Engineer: The target is a MarR-family DNA-binding transcriptional regulator from Pseudomonadota: MVFHSSKLEKYSPSSQFFDINEFPFYWIARVNALYSQEMEKTLKPLGMDIARWRVAVLLSLYGTLSISDIAEHAIGKLPTMTKIVYRMRDAGLVEVNASETDGRVTVVSLTDEGHDKVKMVLKTTEKKVFAKAFKGFTEPQIKKSTELLRRYFINMSAE

The starting minibinder is: SEGEALVREIESLAETARKALKKIIDEGKHLKYAEPAALILKDFEYLLKTYKPDVDAGIADDARFETVQGRVNMQAGFLIIILVKTN

Predicted structure:
């Protein structure tokens, strides 16, 4: 059987057979660090950071969201997302208004400048980040790696 | 300040990673951990280069702190594993 426990010991940090170079979560950490670095380098000259970019992307996809919806989708704390949204408003990237259906709810949407910024960032990151990351990959390899990463997420999300 | 404390933690972790890498190279033992240690050290050095100036200038916000803290915690976990395996 593929799942014999002694054959999997090299993937257990507590095992004497553990090899960090063969450990998927080590490489996930390395990839995340490099992705974050490349995004930060790309975003900073454009007057953006990763946190503001997450908000901008969400708004470009959904149009208008409440601040609580933004916090939920961006997996962020509501007070932190509120601060980010108002800084983006002060920078002219978003509009902040009362909801038409509930005046106590604050809704957010991109300005024209905000939409232009999203387009610029997407164009730049495709060239500087994603094209580089996918160099030499075939489409089946990209699909398989995505499937395997998603399986880790599903397994770790199970009760 | 939380940002200043995090910078001091990164400085300490970078020194720990540097010592671990030097030990591996000098002793010629556990060589498969040399590259992992070097990559983790580079991560901490990058964070010091990019985060510390913003903390010192007072422009690093809470979202930036949370992002950096998460990356530090993840790398520190793997550094601890390296230290245990190469001790």
């Amino acid at each position: 059987m593929v799942f014999h426990s002694s054959k999997l010991e090299k993937y257990s940090p507590s095992s004497q057979f553990f090899d960090i170079n063969e450990f998927p979560f080590y490489w996930i950490a390395r990839v995340n660090a490099l992705y974050s670095q490349e995004m930060e380098k790309t975003l900073k000259p454009l007057g953006m950071d990763i946190a503001r970019w997450r908000v901008a992307v969400l708004l470009s996809l959904y149009g208008t969201l409440s601040i609580s919806d933004i916090a939920e989708h961006a997996i962020g704390k509501l007070p932190t997302m509120t601060k980010i949204v108002y800084r983006m408003r002060d920078a002219g990237l978003v509009e902040v208004n009362a909801s038409e259906t509930d005046g106590r709810v604050t809704v957010v949407s991109l300005t024209d400048e905000g939409h232009d910024k999203v387009k610029m960032v997407l164009k730049t990151t495709e060239k500087k980040v994603f094209a580089k990351a996918f160099k030499g990959f075939t489409e089946p390899q990209i699909k398989k790696s995505t499937e395997l990463l998603r399986r880790y997420f599903i397994n770790m999300s199970a009760e | 300040s939380e940002g200043e404390a995090l910078v001091r933690e990164i400085e300490s972790l970078a020194e720990t990673a540097r010592k671990a890498l030097k030990k591996i190279i000098d002793e010629g033992k556990h060589l498969k951990y040399a590259e992992p240690a070097a990559l983790i050290l580079k991560d901490f050095e990058y964070l010091l280069k990019t985060y510390k100036p913003d903390v010192d200038a007072g422009i690093a916000d809470d979202a930036r702190f949370e992002t950096v803290q998460g990356r530090v915690n993840m790398q520190a976990g793997f550094l601890i594993i390296i230290l245990v395996k190469t001790n």

How does it sit?

Analyst: All structures and outcomes here are computed predictions, untested by experiment. The binder's second and third helices lie against the target's Ile20-to-Glu40 stretch, and the third also reaches target Ile84.

Engineer: Binder Glu9 makes no steady contact, while Arg71 touches target Ser36 and pairs with Glu40. Do Glu9 to Lys and Arg71 to Tyr improve, impair or maintain binding?

Analyst: They likely maintain it, so the start remains the reference. Lys9 touches nothing steadily, and Tyr71 meets target Ala33, perhaps offsetting the lost salt bridge.

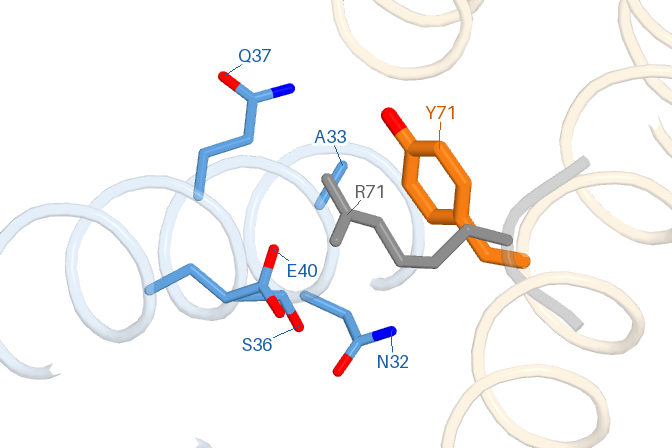
Arg71 to Tyr near target Ala33, Ser36 and Glu40, with the old side chain gray, the new orange and target residues blue. The close-ups each come from a single predicted structure, whose polar contacts are dashed; the text follows the consensus of the predictions, so the two can differ.

Engineer: Tyr33 rests on target Ile20 and hydrogen-bonds to Phe18's backbone; Glu66 grazes Lys77 and Thr80. Is binding tighter or looser with Tyr33 to Lys and Glu66 to Met?

Analyst: Far looser, by prediction. No reliable pose emerges, though losing the ring against Ile20 may matter.

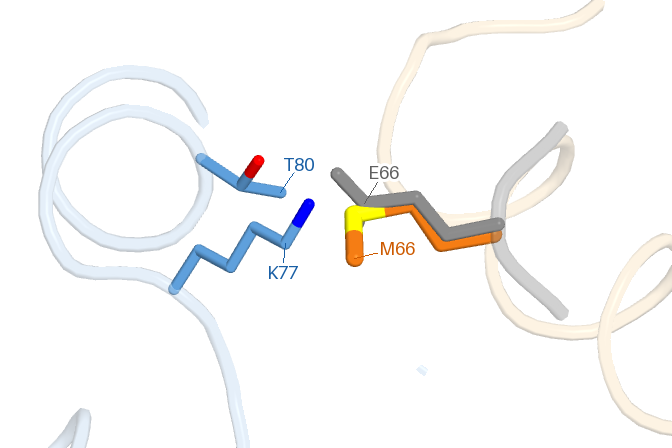
Glu66 to Met beside target Lys77 and Thr80.

Engineer: Pro36 touches target Ile20 and Tyr26, Ala63 touches Ile84, and Lys85 hydrogen-bonds to the Pro13 and Ser15 backbone. Do Pro36 to Ile, Ala63 to Ile, Arg71 to Met and Lys85 to Ser make the binder less sticky?

Analyst: Yes, it is predicted to be far less sticky. Its placement is uncertain, and no single mutation can be blamed.

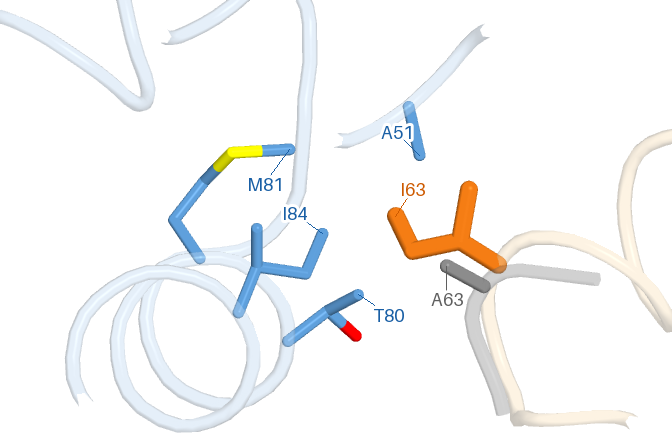
Ala63 to Ile among target Ala51, Thr80, Met81 and Ile84.

Engineer: Ile40 only brushes target Arg30. Is binding lost with Ile40 to Val and Glu66 to Phe?

Analyst: Yes, predicted binding declines. Both original contacts were marginal, and no dependable pose explains the drop.

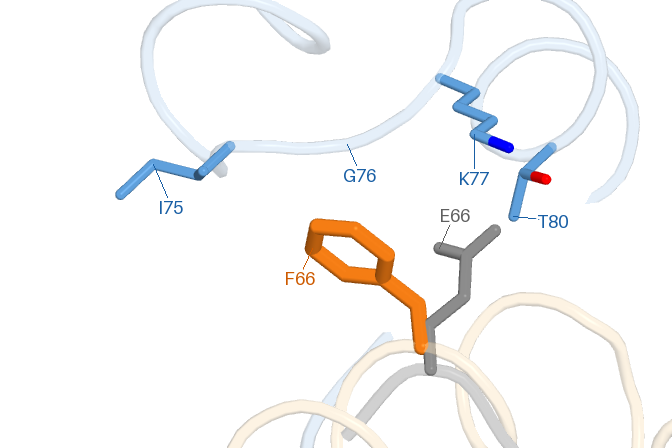
Glu66 to Phe near target Lys77 and Thr80.

Engineer: Loop residue Asp61 pairs with target Arg52 and Arg87, close to Asp49; Met74 touches Ala29. How would Asp61 to Tyr and Met74 to Trp change engagement?

Analyst: They weaken modelled engagement and leave the pose unresolved. Lost salt bridges or tryptophan's bulk could be responsible.

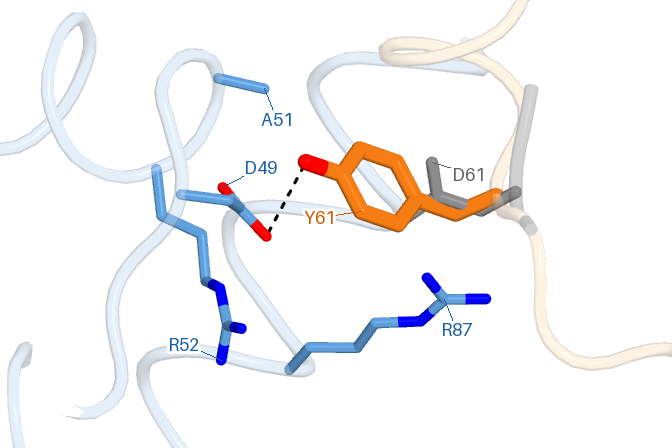
Asp61 to Tyr near target Asp49, Arg52 and Arg87.

Engineer: Tyr46 lies on target Gln37 and hydrogen-bonds to Glu40; Lys85 also leans on Phe18. What is the estimate for Tyr46 to Ser with Lys85 to Met?

Analyst: They likely impair binding. The geometry is uncertain, but serine is probably too short to reach Glu40, and methionine lacks lysine's hydrogen-bonding amine.

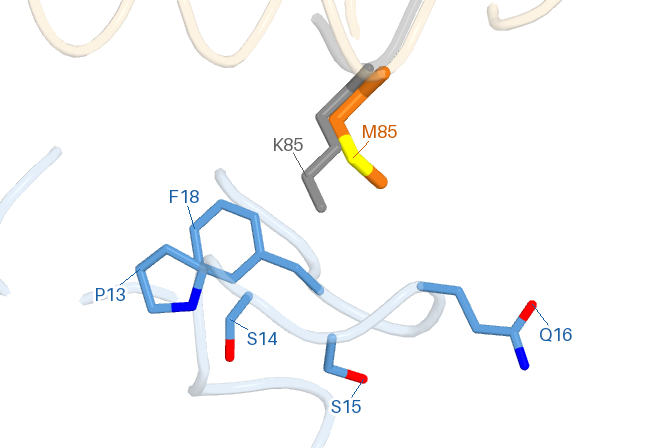
Lys85 to Met beside target Pro13, Ser15 and Phe18.

Engineer: Leu39 contacts target Arg30, including through a backbone hydrogen bond, while Arg64 has no steady partner. Tighter or looser with Leu39 to Phe and Arg64 to Asn?

Analyst: Predicted tighter, and this mutant becomes the reference. Phe39 spans target Arg30, Ala33 and Leu34, plausibly covering more nonpolar surface, and Asn64 meets Asp49. Binder Glu35 replaces Asp43 as Arg30's salt-bridge partner.

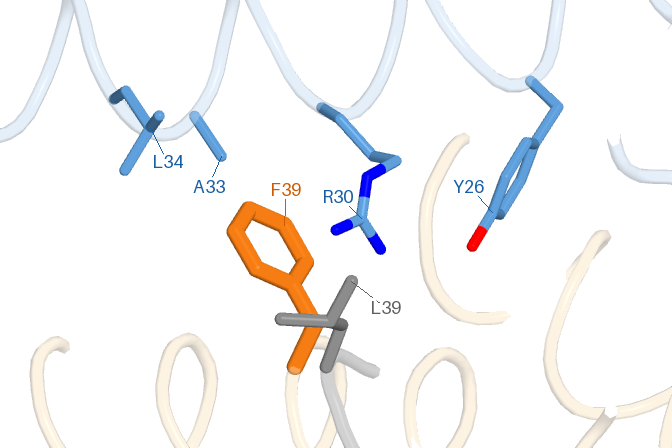
Leu39 to Phe against target Arg30, Ala33 and Leu34.

Engineer: Ala63 touches only target Ile84, whereas Phe78 contacts Ile20, Phe23, Phe25, Tyr26 and Ala29. Is the binder less sticky with Ala63 to Ile and Phe78 to Ile?

Analyst: No, it is predicted to be stickier, and both carry forward. Ile63 adds target Ala51, while Ile78 keeps just Phe23 and Tyr26. Filling one hydrophobic patch while trimming at another may seat the helix better. Ile63 also appeared in an earlier losing mutant, so context seems to matter.

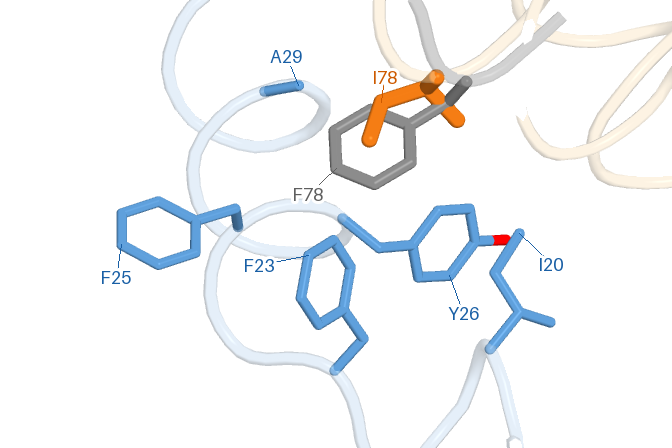
Phe78 to Ile near target Phe23, Phe25 and Tyr26.

Engineer: Asp43 hydrogen-bonds to target Gln37, Thr67 grazes Arg54, and Pro53 and Phe65 lack steady contacts. Is binding lost with Asp43 to Val, Pro53 to Gly, Phe65 to Arg and Thr67 to Gln?

Analyst: No, predicted binding rises, giving a new reference. Val43 settles on target Ala33 and Gln67 on Ile50, while Gly53 stays clear. The added packing may outweigh putting Arg65 near the target's positive Lys77.

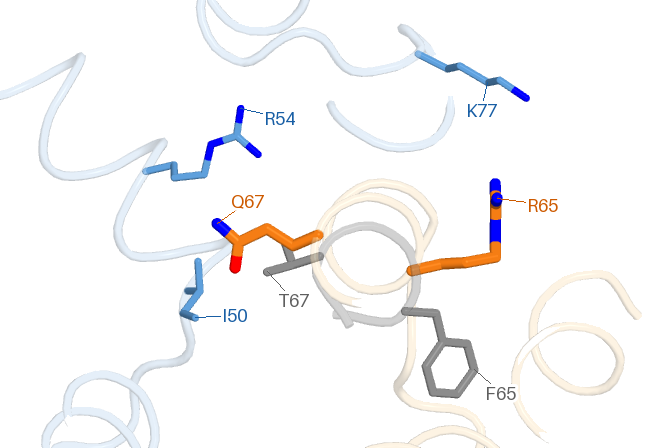
Thr67 to Gln and Phe65 to Arg near target Ile50, Arg54 and Lys77.

Engineer: Glu35 pairs with target Arg30, and Ile63 now nestles among Ala51, Thr80, Met81 and Ile84. How would Glu35 to Asp and Ile63 to Tyr affect engagement?

Analyst: Predicted engagement weakens greatly, with no trustworthy pose. Aspartate may fall short of Arg30, or tyrosine may overfill the pocket.

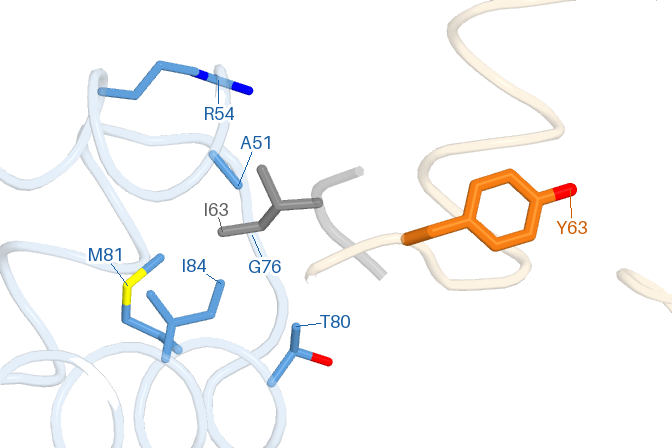
Ile63 to Tyr, overlaid on the earlier design's pose, among target Ala51, Thr80, Met81 and Ile84.

Engineer: Pro36 sits on target Tyr26, and Val43 on Ala33. What should we expect from Pro36 to Trp and Val43 to Thr?

Analyst: They likely impair binding severely. Trp36 reaches target Asn21, Tyr26, Trp27 and Arg30, yet Thr43 hardly meets Ala33. The big ring may unseat the helix, or the hydroxyl may suit that nonpolar spot poorly.

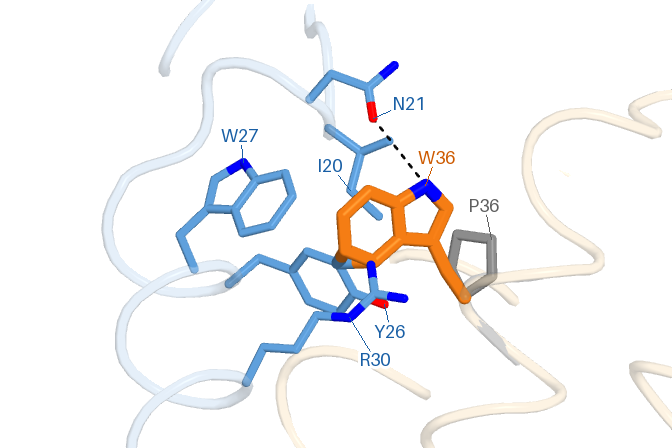
Pro36 to Trp near target Asn21, Tyr26, Trp27 and Arg30.

Engineer: Phe39 and Val43 both cover target Ala33. Do Phe39 to Arg and Val43 to Ala tighten or loosen binding?

Analyst: The modelled complex is much looser. Arg39 hydrogen-bonds to target Tyr26 but lies against the like-charged Arg30, and Ala43 merely skims Arg30 and Gln37. Uncovering Ala33 and Leu34 probably hurts.

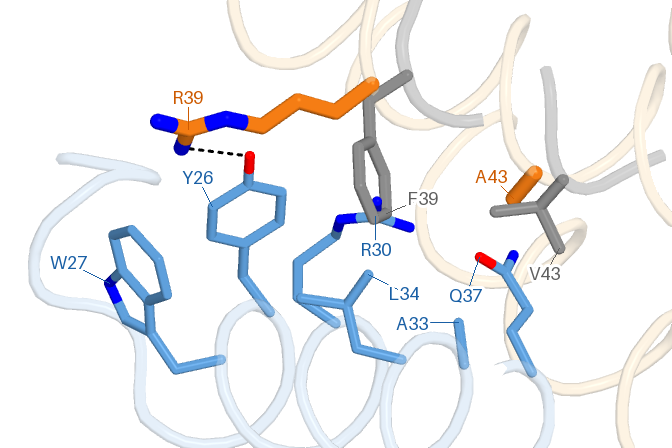
Phe39 to Arg and Val43 to Ala near target Tyr26, Arg30, Ala33 and Leu34.

Engineer: In the binder's loops, Lys29 has no steady contact and Ile59 brushes target Arg87. Does stickiness drop with Lys29 to Glu, Ile59 to Asp, Val43 to Asp and Ile63 to Ala?

Analyst: Yes, predicted stickiness falls. Neither loop residue holds the target. Asp43 trades target Ala33 for Gln37 again, and Ala63 keeps only Ile84, suggesting that lost hydrophobic packing is the cost.

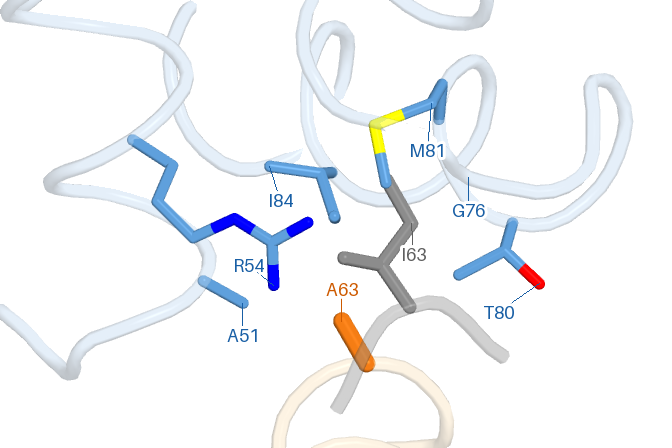
Ile63 to Ala among target Ala51, Thr80, Met81 and Ile84.

Engineer: Met74 rests on target Ala29 and Asn32, and Phe39 on Arg30, Ala33 and Leu34. Is binding lost with Phe39 to Glu and Met74 to Phe?

Analyst: Yes, computed binding declines. Glu39 forms a salt bridge with target Arg30 but abandons Ala33 and Leu34, and Phe74 shifts onto Ile28 and Ala29. The charge pair may not repay the lost packing.

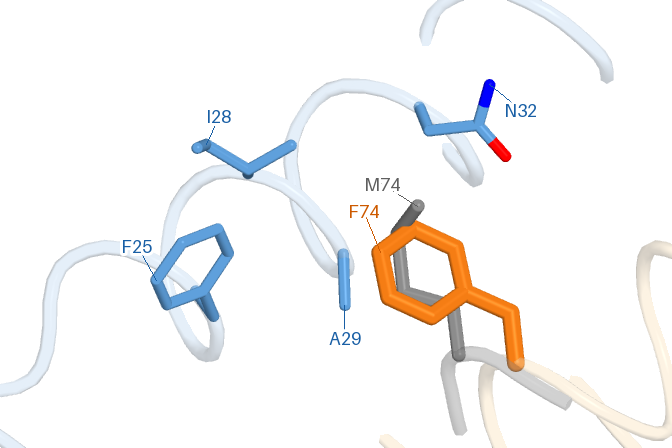
Met74 to Phe near target Ile28, Ala29 and Asn32.

Engineer: Tyr33 touches target Ile20, Glu35 pairs with Arg30, Asp62 hydrogen-bonds to Thr80, and Ile81 contacts Pro13, Phe18 and Phe23. How would Tyr33 to His, Glu35 to Met, Asp62 to Glu and Ile81 to Met change engagement?

Analyst: They weaken it sharply in the prediction. Glu62 pairs with target Lys83, but His33 leaves Ile20, Met35 scarcely touches Arg30, and Met81 loses Phe18. Those losses probably add up.

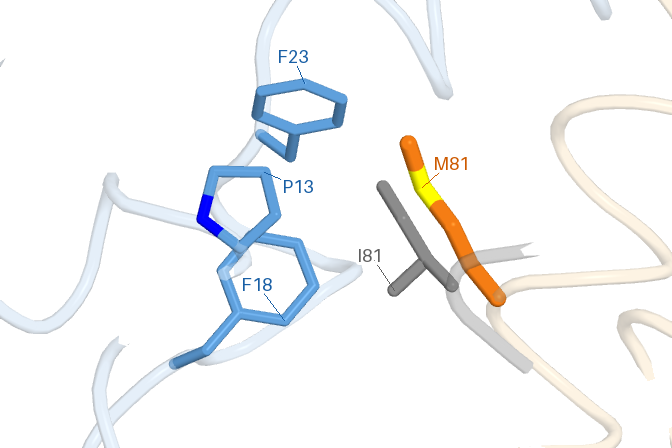
Ile81 to Met beside target Pro13, Phe18 and Phe23.

Engineer: Which design comes out best?

Analyst: The one combining Leu39 to Phe, Asp43 to Val, Pro53 to Gly, Ala63 to Ile, Arg64 to Asn, Phe65 to Arg, Thr67 to Gln and Phe78 to Ile. It has a confident pose and is predicted to bind far better than the start: SEGEALVREIESLAETARKALKKIIDEGKHLKYAEPAAFILKVFEYLLKTYKGDVDAGIADDINREQVQGRVNMQAGILIIILVKTN

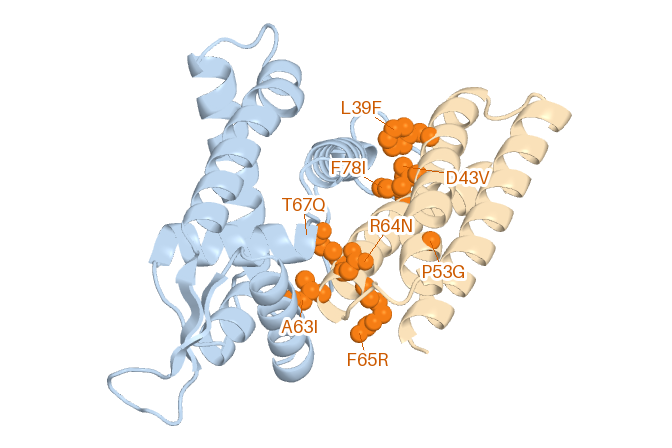
The final complex, target pale blue and binder pale orange, with side chains that differ from the start as orange spheres.

Engineer: What does this target want from a binder?

Analyst: The predictions favor well-fitted hydrophobic side chains, though mutations came in groups, so individual credit is inferred. Binder Phe39 and Val43 cover the surface around target Ala33, Ile63 fills the pocket between Ala51 and Ile84, and Tyr33, Ile78 and Ile81 hold the patch around Phe18, Ile20 and Phe23. Polar support comes from binder Glu35 to target Arg30, Tyr46 to Glu40, and Lys85 to the backbone of Pro13 and Ser15.

The predictions argue against charge at binder position 39, polar or tiny residues at 43, replacing Tyr33, and bulky rings at 36, 63 or 74.